Designing a minibinder against a RelE/ParE family toxin

A phenylalanine on a helix, next to a loop rich in polar residues, marks this site on a type II toxin-antitoxin RelE/ParE family toxin from Nisaea. The binder is an 86-residue miniprotein.

Target sequence: MKWRLEIDARAAKELRTFPADIKARILRIGELLTEFGPENVGQPHVRHLKDKLWEIRASGRDGIGRALYFITEGRRIVILSVFIKKTRKAPDRETAKAIKRMLDHG

Starting binder: MLEKAKEAFELLNNGKIKEASKVLENEKYVAILSRYKKDENYKSYILMVKSKKYGNVYVGLVDSLDEIKEALEFGLKALKEKEEKQ

This is the structural model for those sequences.
């Protein structure tokens, strides 16, 4: 049974502005999640944040891209928000945004 | 251990091996370095750790030699955690 990668339309809009290397690496990690299953893709590429929320971390030349996602019924992996972190701190604002969007997919 | 993984990476990167190489194997597990994407413009590799008892336990991207060590460390940690949860 196949895993599916979905992206919230608002996150797709956010991703459009990313540097090409960061965008490509986010998408490659997304493909690993669908091909091998989210339980088999490991650090440092993904990590659990809280509750149902997970994070893809994709290093590029000018920073670290972050894609917040959750796993839901029907073998769906949904990217909820994407942002580029210029520091090592994850902004609470982006986590809250992802959680709000996650409820829209529920 | 790591030396075999570095040699395999160079052989894959240079095109001398086309698909995959076992870089570590013992009675408990196998670690495989594999070409991931067939796009000649984007050379991506994955490191997989497969437990002989529990099946797949780790997949990670490896785009450089420096990432091989990290991927092996995380993969073996995932295996150890799987064994301890037995």
């Amino acid at each position: 049974m196949k895993w599916r990668l979905e992206i919230d339309a608002r996150a797709a809009k956010e991703l459009r502005t990313f540097p090409a290397d960061i965008k490509a690496r986010i998408l490659r990690i997304g493909e690993l999640l669908t091909e091998f299953g989210p339980e088999n893709v490991g650090q440092p590429h993904v990590r659990h944040l809280k509750d149902k929320l997970w994070e893809i971390r994709a290093s590029g030349r000018d920073g670290i891209g972050r894609a917040l996602y959750f796993i839901t019924e029907g073998r769906r992996i949904v990217i909820l928000s994407v942002f580029i972190k210029k520091t090592r701190k994850a902004p609470d604002r982006e986590t809250a945004k992802a959680i709000k969007r996650m409820l829209d997919h529920g | 251990m790591l030396e075999k993984a570095k040699e395999a990476f160079e052989l894959l990167n240079n095109g001398k091996i086309k698909e995959a190489s076992k870089v570590l194997e013992n009675e408990k597990y196998v670690a495989i370095l594999s070409r991931y994407k067939k796009d000649e413009n984007y050379k991506s590799y994955i490191l997989m750790v497969k437990s002989k008892k529990y099946g797949n336990v780790y997949v990670g991207l490896v785009d450089s030699l420096d990432e091989i060590k990290e991927a092996l460390e995380f993969g073996l940690k995932a295996l150890k955690e799987k064994e301890e949860k037995q």

Every structure and effect described here comes from computation, not measurement. All substitutions are in the binder. Each variant is compared with the parent, the best design so far, and its substitutions are kept only if it becomes the new parent.

1. Gly60Thr/Glu67Met/Glu70Gln. Gly60 grazes target Leu32 and His45, Glu67 forms a salt bridge with target Arg25, and Glu70 rests on target Pro44. The predicted effect is negative. Thr60 hydrogen-bonds to the target's Gly42 backbone and Met67 meets target His45, but Gln70 finds no steady partner. The new contacts may not repay the lost charge pairing.

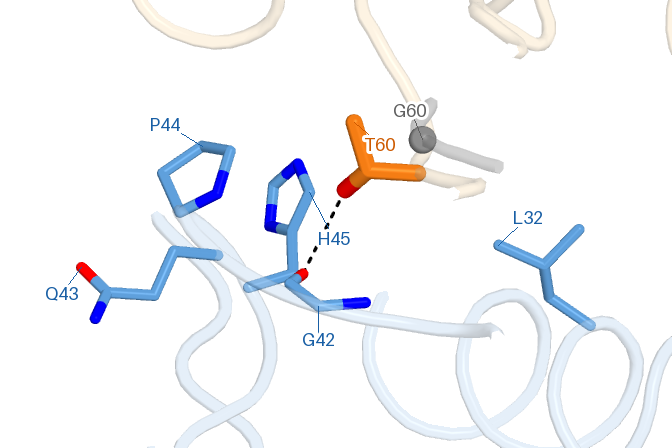
Gly60Thr near target Leu32, Gly42 and His45, with the old residue gray, the new one orange and the target blue. These views use one predicted model apiece and draw its polar contacts as dashes; the discussion ignores those that don't recur across predictions.

2. Ser44Tyr/Tyr58Trp/Phe74Ile. Ser44 hydrogen-bonds to target Arg28. Tyr58 lies against target Gly42 and hydrogen-bonds to the Gln43 backbone, while Phe74 covers target Gln43 and Pro44. The combination is expected to hurt. Tyr44 reaches target Arg28 and Glu31, but Trp58 leaves Gly42 and Ile74 leaves Gln43, suggesting a poorer fit to the target loop.

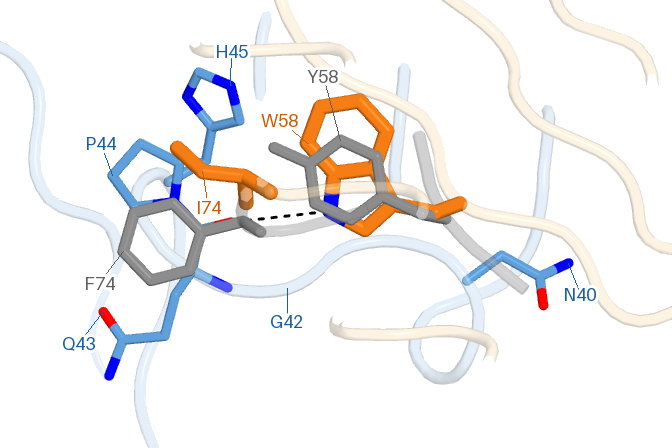
Tyr58Trp and Phe74Ile beside target Gly42, Gln43 and Pro44.

3. Tyr36Leu/Lys52Ser/Val59Ile. Tyr36 lies along target Glu31, Leu32 and Glu35, hydrogen-bonding to Glu35 and the Leu32 backbone. Val59 touches target Phe36 and pairs backbones with Asn40 and Gly42; Lys52 has no steady partner. By the model, this variant is less likely to bind. Ile59 keeps the pairing, while Leu36 touches target Arg28 and Leu32 without side-chain hydrogen bonds, a possible cost.

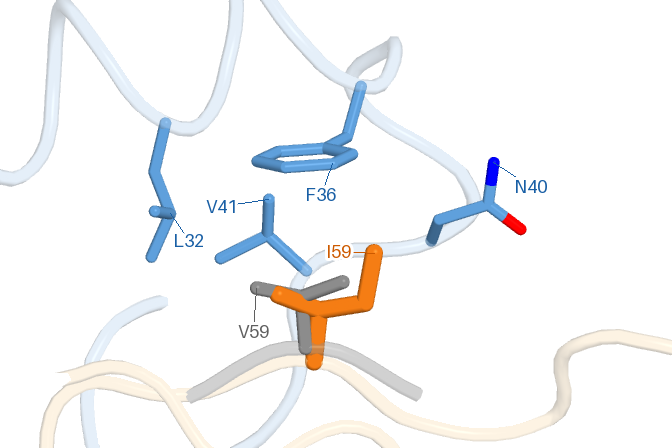
Val59Ile near target Leu32, Phe36 and Asn40.

4. Glu67Leu/Glu70Met/Phe74Leu. These binder helix residues meet target Arg25, Pro44 and Gln43. The change is predicted to be severely damaging, and the complex cannot be modelled reliably. Aliphatic side chains may be poor replacements for charges and a ring against this largely polar surface.

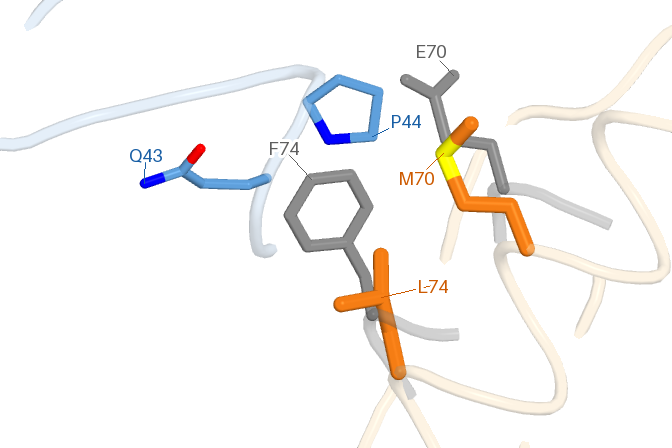
Phe74Leu and Glu70Met beside target Gln43 and Pro44.

5. Val57Asn/Leu61Tyr/Glu70Asp. Val57 brushes target Asn40, and Glu70 meets target Pro44. Leu61 nestles among target Arg25, Arg28, Ile29, Leu32 and His45. The predicted effect is negative. Tyr61 keeps the arginines and a backbone hydrogen bond to His45 but loses Ile29 and Leu32, perhaps because its ring is too large. The shorter Asp70 loses Pro44.

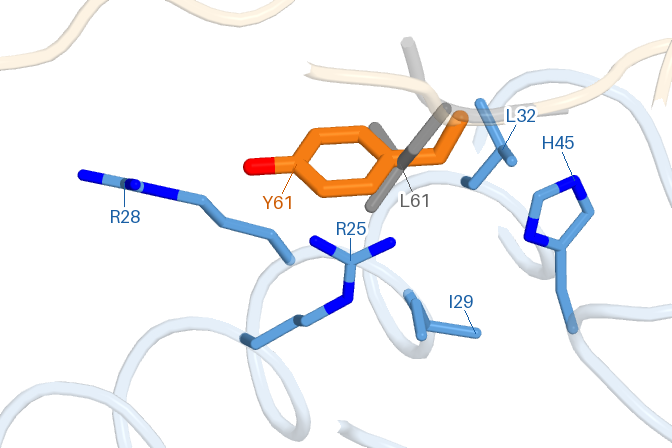
Leu61Tyr among target Arg25, Arg28, Ile29, Leu32 and His45.

6. Ser44Glu/Tyr58Ser/Phe74Glu. The serine bonds to target Arg28, and the rings cover the target's Gly42–Pro44 loop. This set is expected to hurt greatly. Glu44 forms salt bridges with target Arg25 and Arg28, but Ser58 only skims target Asn40 and Glu74 retains only Gln43. Uncovering the loop probably outweighs the electrostatic gain.

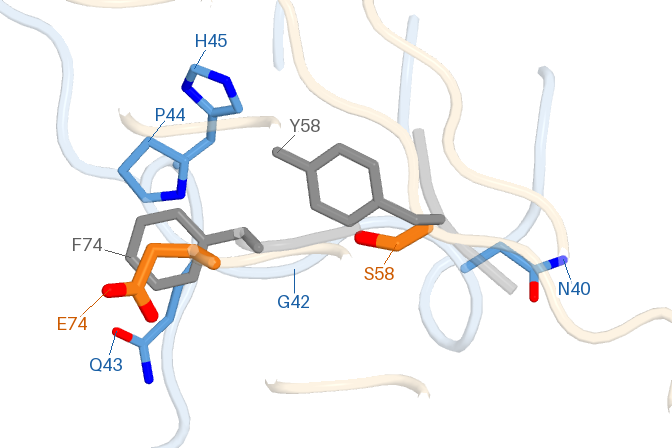
Tyr58Ser and Phe74Glu near target Asn40, Gly42, Gln43 and Pro44.

7. Lys37Glu/Ser44Pro/Tyr58Phe/Val59Met. Lys37 forms a salt bridge with target Glu31, Ser44 bonds to target Arg28, and Tyr58 and Val59 follow the target loop. The model makes binding far less likely and offers no dependable arrangement. Charge repulsion at Glu31 and the loss of serine and tyrosine hydroxyls could all contribute.

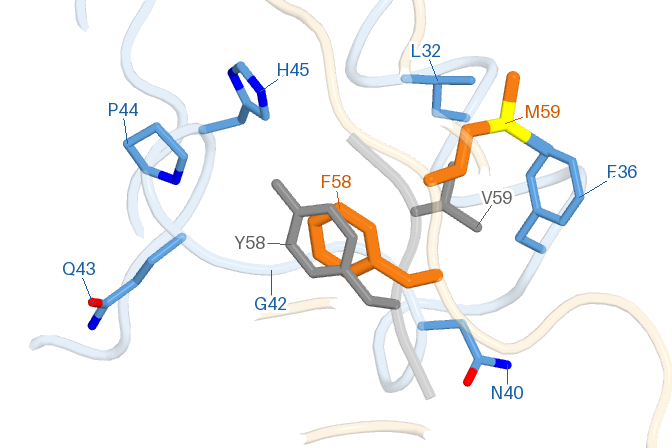
Val59Met and Tyr58Phe near target Phe36, Asn40, Gly42 and Gln43.

8. Tyr36Phe/Val59Leu/Glu67Asp/Glu70Asp. The original residues engage target Glu35, Phe36, Arg25 and Pro44, respectively. The predicted effect is strongly negative. Asp67 preserves its salt bridge, but the binder's new Phe36 lacks the hydrogen-bonding hydroxyl, Leu59 loses backbone pairing with target Gly42, and Asp70 loses Pro44. Small losses from conservative substitutions may accumulate.

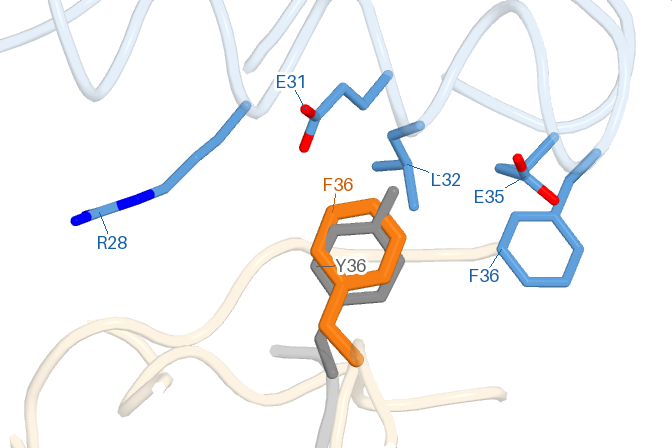
Tyr36Phe beside target Arg28, Glu31, Leu32 and Glu35.

9. Tyr45Leu/Asp63Ala/Ala71Val/Phe74Tyr. Tyr45 and Ala71 have no steady target partners, Asp63 forms salt bridges with target Arg25 and Arg28, and Phe74 covers target Gln43 and Pro44. The set is predicted to be advantageous and becomes the parent. Val71 grazes target Pro44 and His45, Tyr74 keeps Gln43, and Leu45 and Ala63 make no lasting contact. Binder Tyr36 shifts toward target Arg28, leaving Leu32 and Glu35, while Val59 loses its pairing with target Gly42. The contacts do not readily explain the gain, but the Asp63 salt bridges appear dispensable.

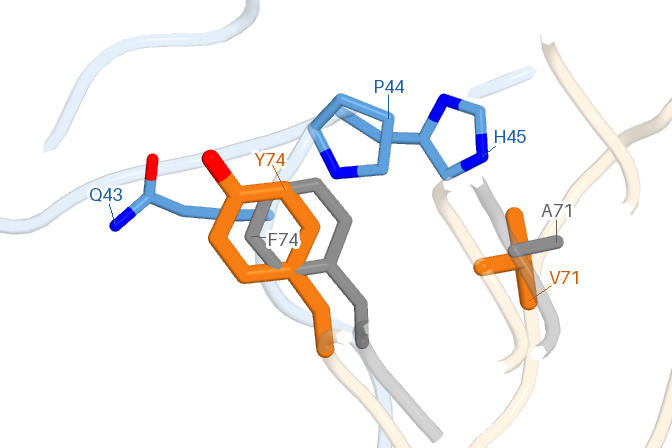
Phe74Tyr and Ala71Val beside target Gln43, Pro44 and His45.

10. Tyr36Val/Tyr42Phe/Gly60Pro. In the new parent, both tyrosines lean on target Arg28, Tyr36 also hydrogen-bonds to target Glu31, and Gly60 skims target Leu32 and His45. The change is expected to hurt badly, leaving no trustworthy complex. Proline may distort the binder's interface strand, and valine lacks tyrosine's reach.

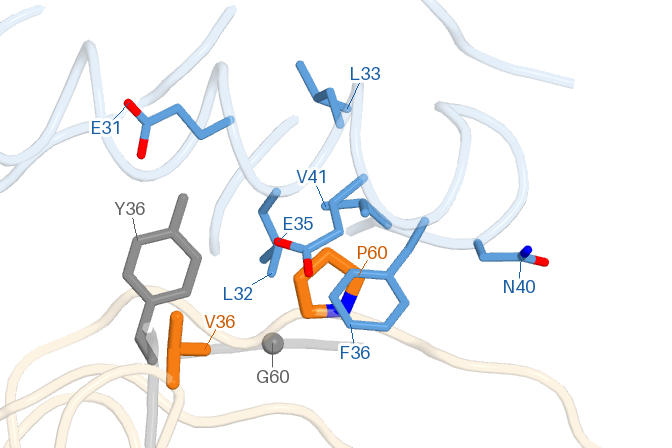
Gly60Pro and Tyr36Val, overlaid on the parent's pose, near target Glu31, Leu32 and Phe36.

11. Tyr42Lys/Leu61Pro/Gly75Phe. Tyr42 and Leu61 touch target Arg28, and the Leu61 backbone hydrogen-bonds to target His45; Gly75 has no steady partner. Binding is much less likely, by the model, which cannot place the binder with confidence. Lysine may repel Arg28, and proline removes a backbone hydrogen-bond donor.

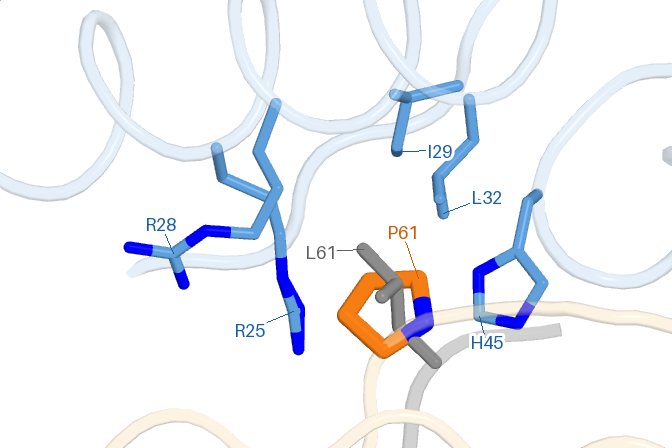
Leu61Pro near target Arg25, Arg28 and His45.

12. Tyr36Met/Tyr42Leu/Leu61Ile/Glu70Met. The first three positions meet target Arg28, and Glu70 meets target Pro44. The predicted effect is sharply negative, with no reliable binding geometry. Losing Tyr36's hydrogen bond to target Glu31, or branching closer to the backbone at 61, could be responsible.

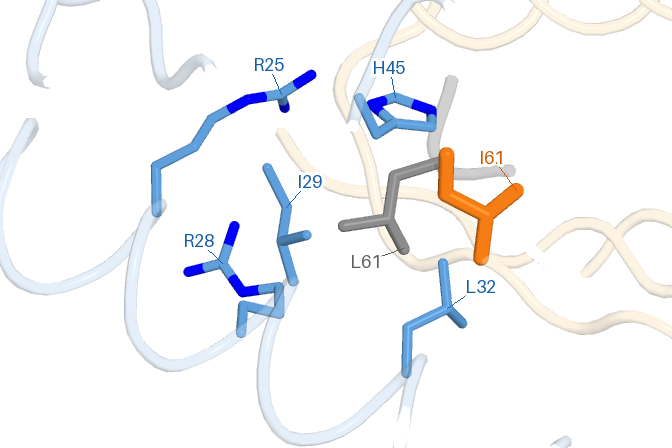
Leu61Ile, overlaid on the parent's pose, near target Arg25, Arg28 and His45.

13. Lys37Arg/Ile46Leu/Tyr58Glu/Gly60Leu. Lys37 pairs with target Glu31, Ile46 sits on target Leu32 and Phe36, Tyr58 covers target Gly42, and Gly60 lies near target His45. The variant is predicted to be highly damaging, and its placement is uncertain. The first two substitutions conserve chemistry, so suspicion falls on the lost ring and crowding at 60.

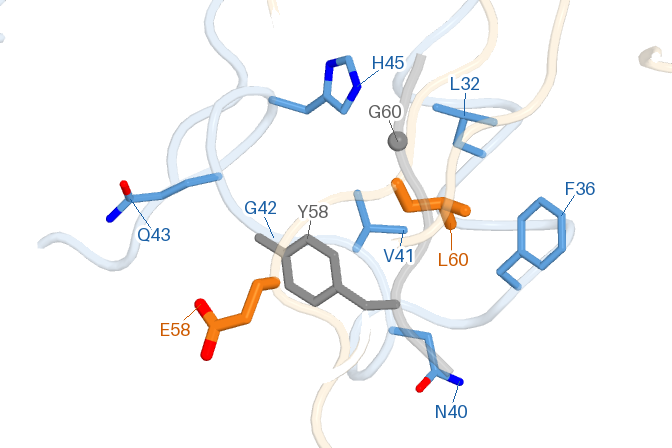
Gly60Leu and Tyr58Glu near target Leu32, Gly42, Gln43 and His45.

14. Tyr36Ile/Tyr42Leu/Tyr58Leu. Tyr36 and Tyr42 contact target Arg28, while Tyr36 and Tyr58 hydrogen-bond to target Glu31 and Gln43, respectively. This is expected to hurt considerably, and no convincing complex emerges. Aliphatic replacements offer neither flat rings nor hydroxyls, which may matter most at 36 and 58.

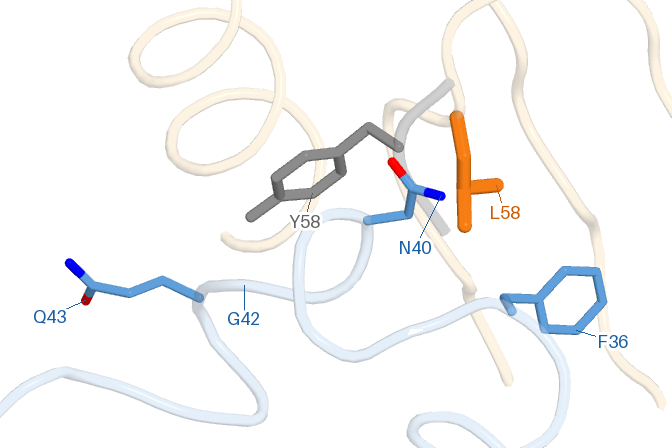
Tyr58Leu, overlaid on the parent's pose, beside target Asn40, Gly42 and Gln43.

15. Tyr42Phe/Tyr58Phe/Glu67Trp. These residues meet target Arg28, Gly42–Gln43 and Arg25, respectively. The model finds binding far less likely and settles on no credible orientation. The rings at 42 and 58 survive, suggesting that the missing hydroxyls or the exchange of an acid for bulky tryptophan is at fault.

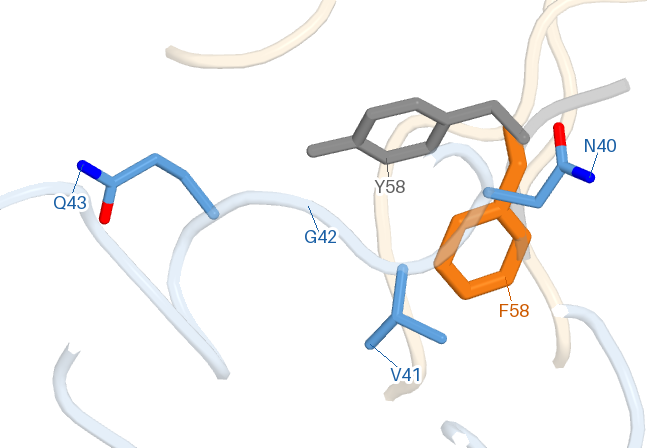
Tyr58Phe beside target Asn40, Gly42 and Gln43.

16. Tyr42Asp/Ile46Trp/Val57Tyr. Tyr42 touches target Arg28, Ile46 meets target Leu32 and Phe36, and Val57 now rests on target Asn40. A large negative effect is predicted, without a dependable structure of the complex. Large rings may overfill spaces suited to compact side chains.

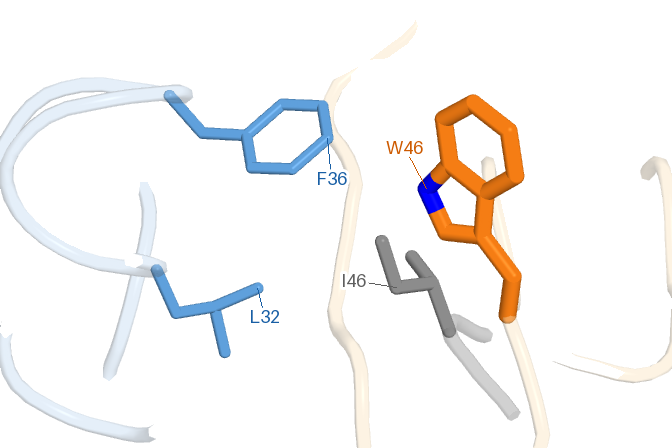
Ile46Trp, overlaid on the parent's pose, against target Leu32 and Phe36.

17. Ser34Thr/Tyr42Leu/Ser44Asp. Ser34 has no steady partner, Tyr42 leans on target Arg28, and Ser44 now only brushes target Arg25 and Arg28. The predicted effect is positive, and this variant becomes the parent. Asp44 gains a salt bridge with Arg25, a plausible though unisolated cause. Thr34 makes no lasting contact. Leu42 keeps Arg28, suggesting that the accompanying substitutions caused the losses in variants 12 and 14.

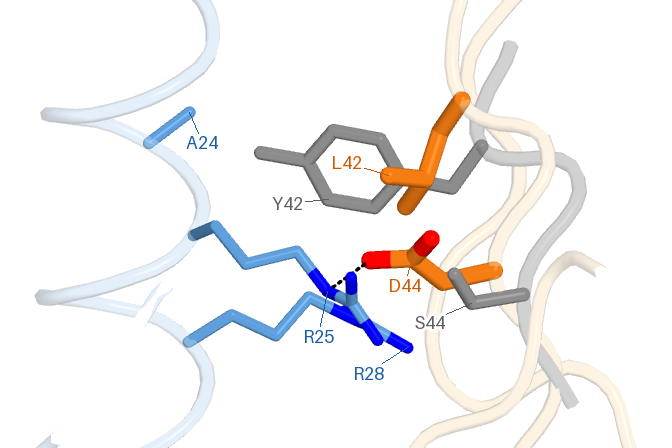
Ser44Asp and Tyr42Leu beside target Arg25 and Arg28.

18. Tyr58Asp/Val59Leu/Gly60Glu/Val71Thr. Tyr58 covers target Gly42, while Val59 touches target Leu32 and Phe36 and pairs backbones with Asn40. Gly60 and Val71 graze target His45. The set is predicted to be very damaging, and the binder's position is unresolved. Removing the ring and placing acids along this closely fitted strand probably disrupts its packing.

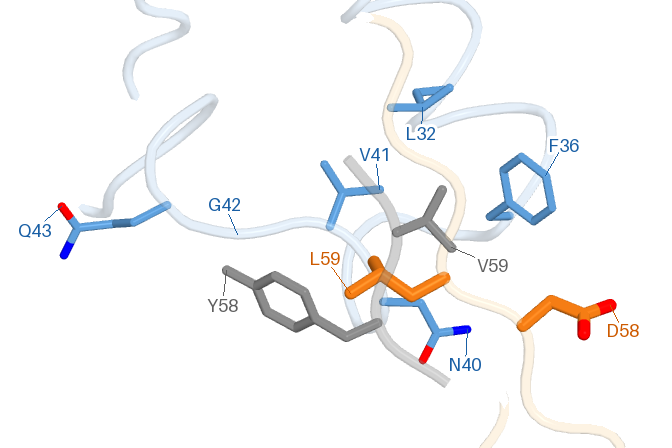
Val59Leu and Tyr58Asp, overlaid on the parent's pose, near target Phe36, Asn40 and Gly42.

Variant 17 is the best design overall, with a confidently modelled interface and a much higher predicted likelihood of binding than the start. It carries Ser34Thr/Tyr42Leu/Ser44Asp/Tyr45Leu/Asp63Ala/Ala71Val/Phe74Tyr.

Final binder: MLEKAKEAFELLNNGKIKEASKVLENEKYVAILTRYKKDENLKDLILMVKSKKYGNVYVGLVASLDEIKEVLEYGLKALKEKEEKQ

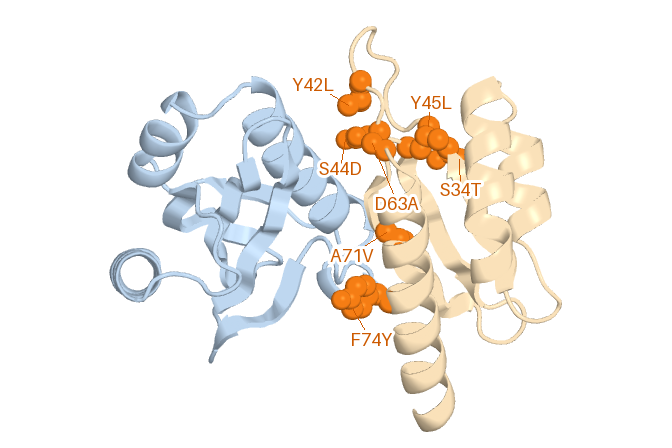
The final complex, with the target pale blue, the binder pale orange and side chains that differ from the start as orange spheres.

Because substitutions come in groups, preferences at single positions remain inferences. The predictions favor nonpolar Ile46, Met48 and Val59 over the target's Leu32–Phe36 patch. They also favor a binder strand whose backbone bonds to target Asn40 and His45, with Tyr58 along target Gly42–Gln43, glycine at 60 and leucine at 61. On the binder helix, Glu70 and an aromatic residue at 74 cover target Pro44 and Gln43.

Around this core, the predictions favor Asp44 and Glu67 facing target Arg25, Lys37 facing target Glu31, and Tyr36 and Leu42 against target Arg28. They disfavor prolines or added bulk in the interface strands, and every variant that replaces Tyr36 or Tyr58 fares worse. Added salt bridges appear unable to make up for lost coverage of the target loop.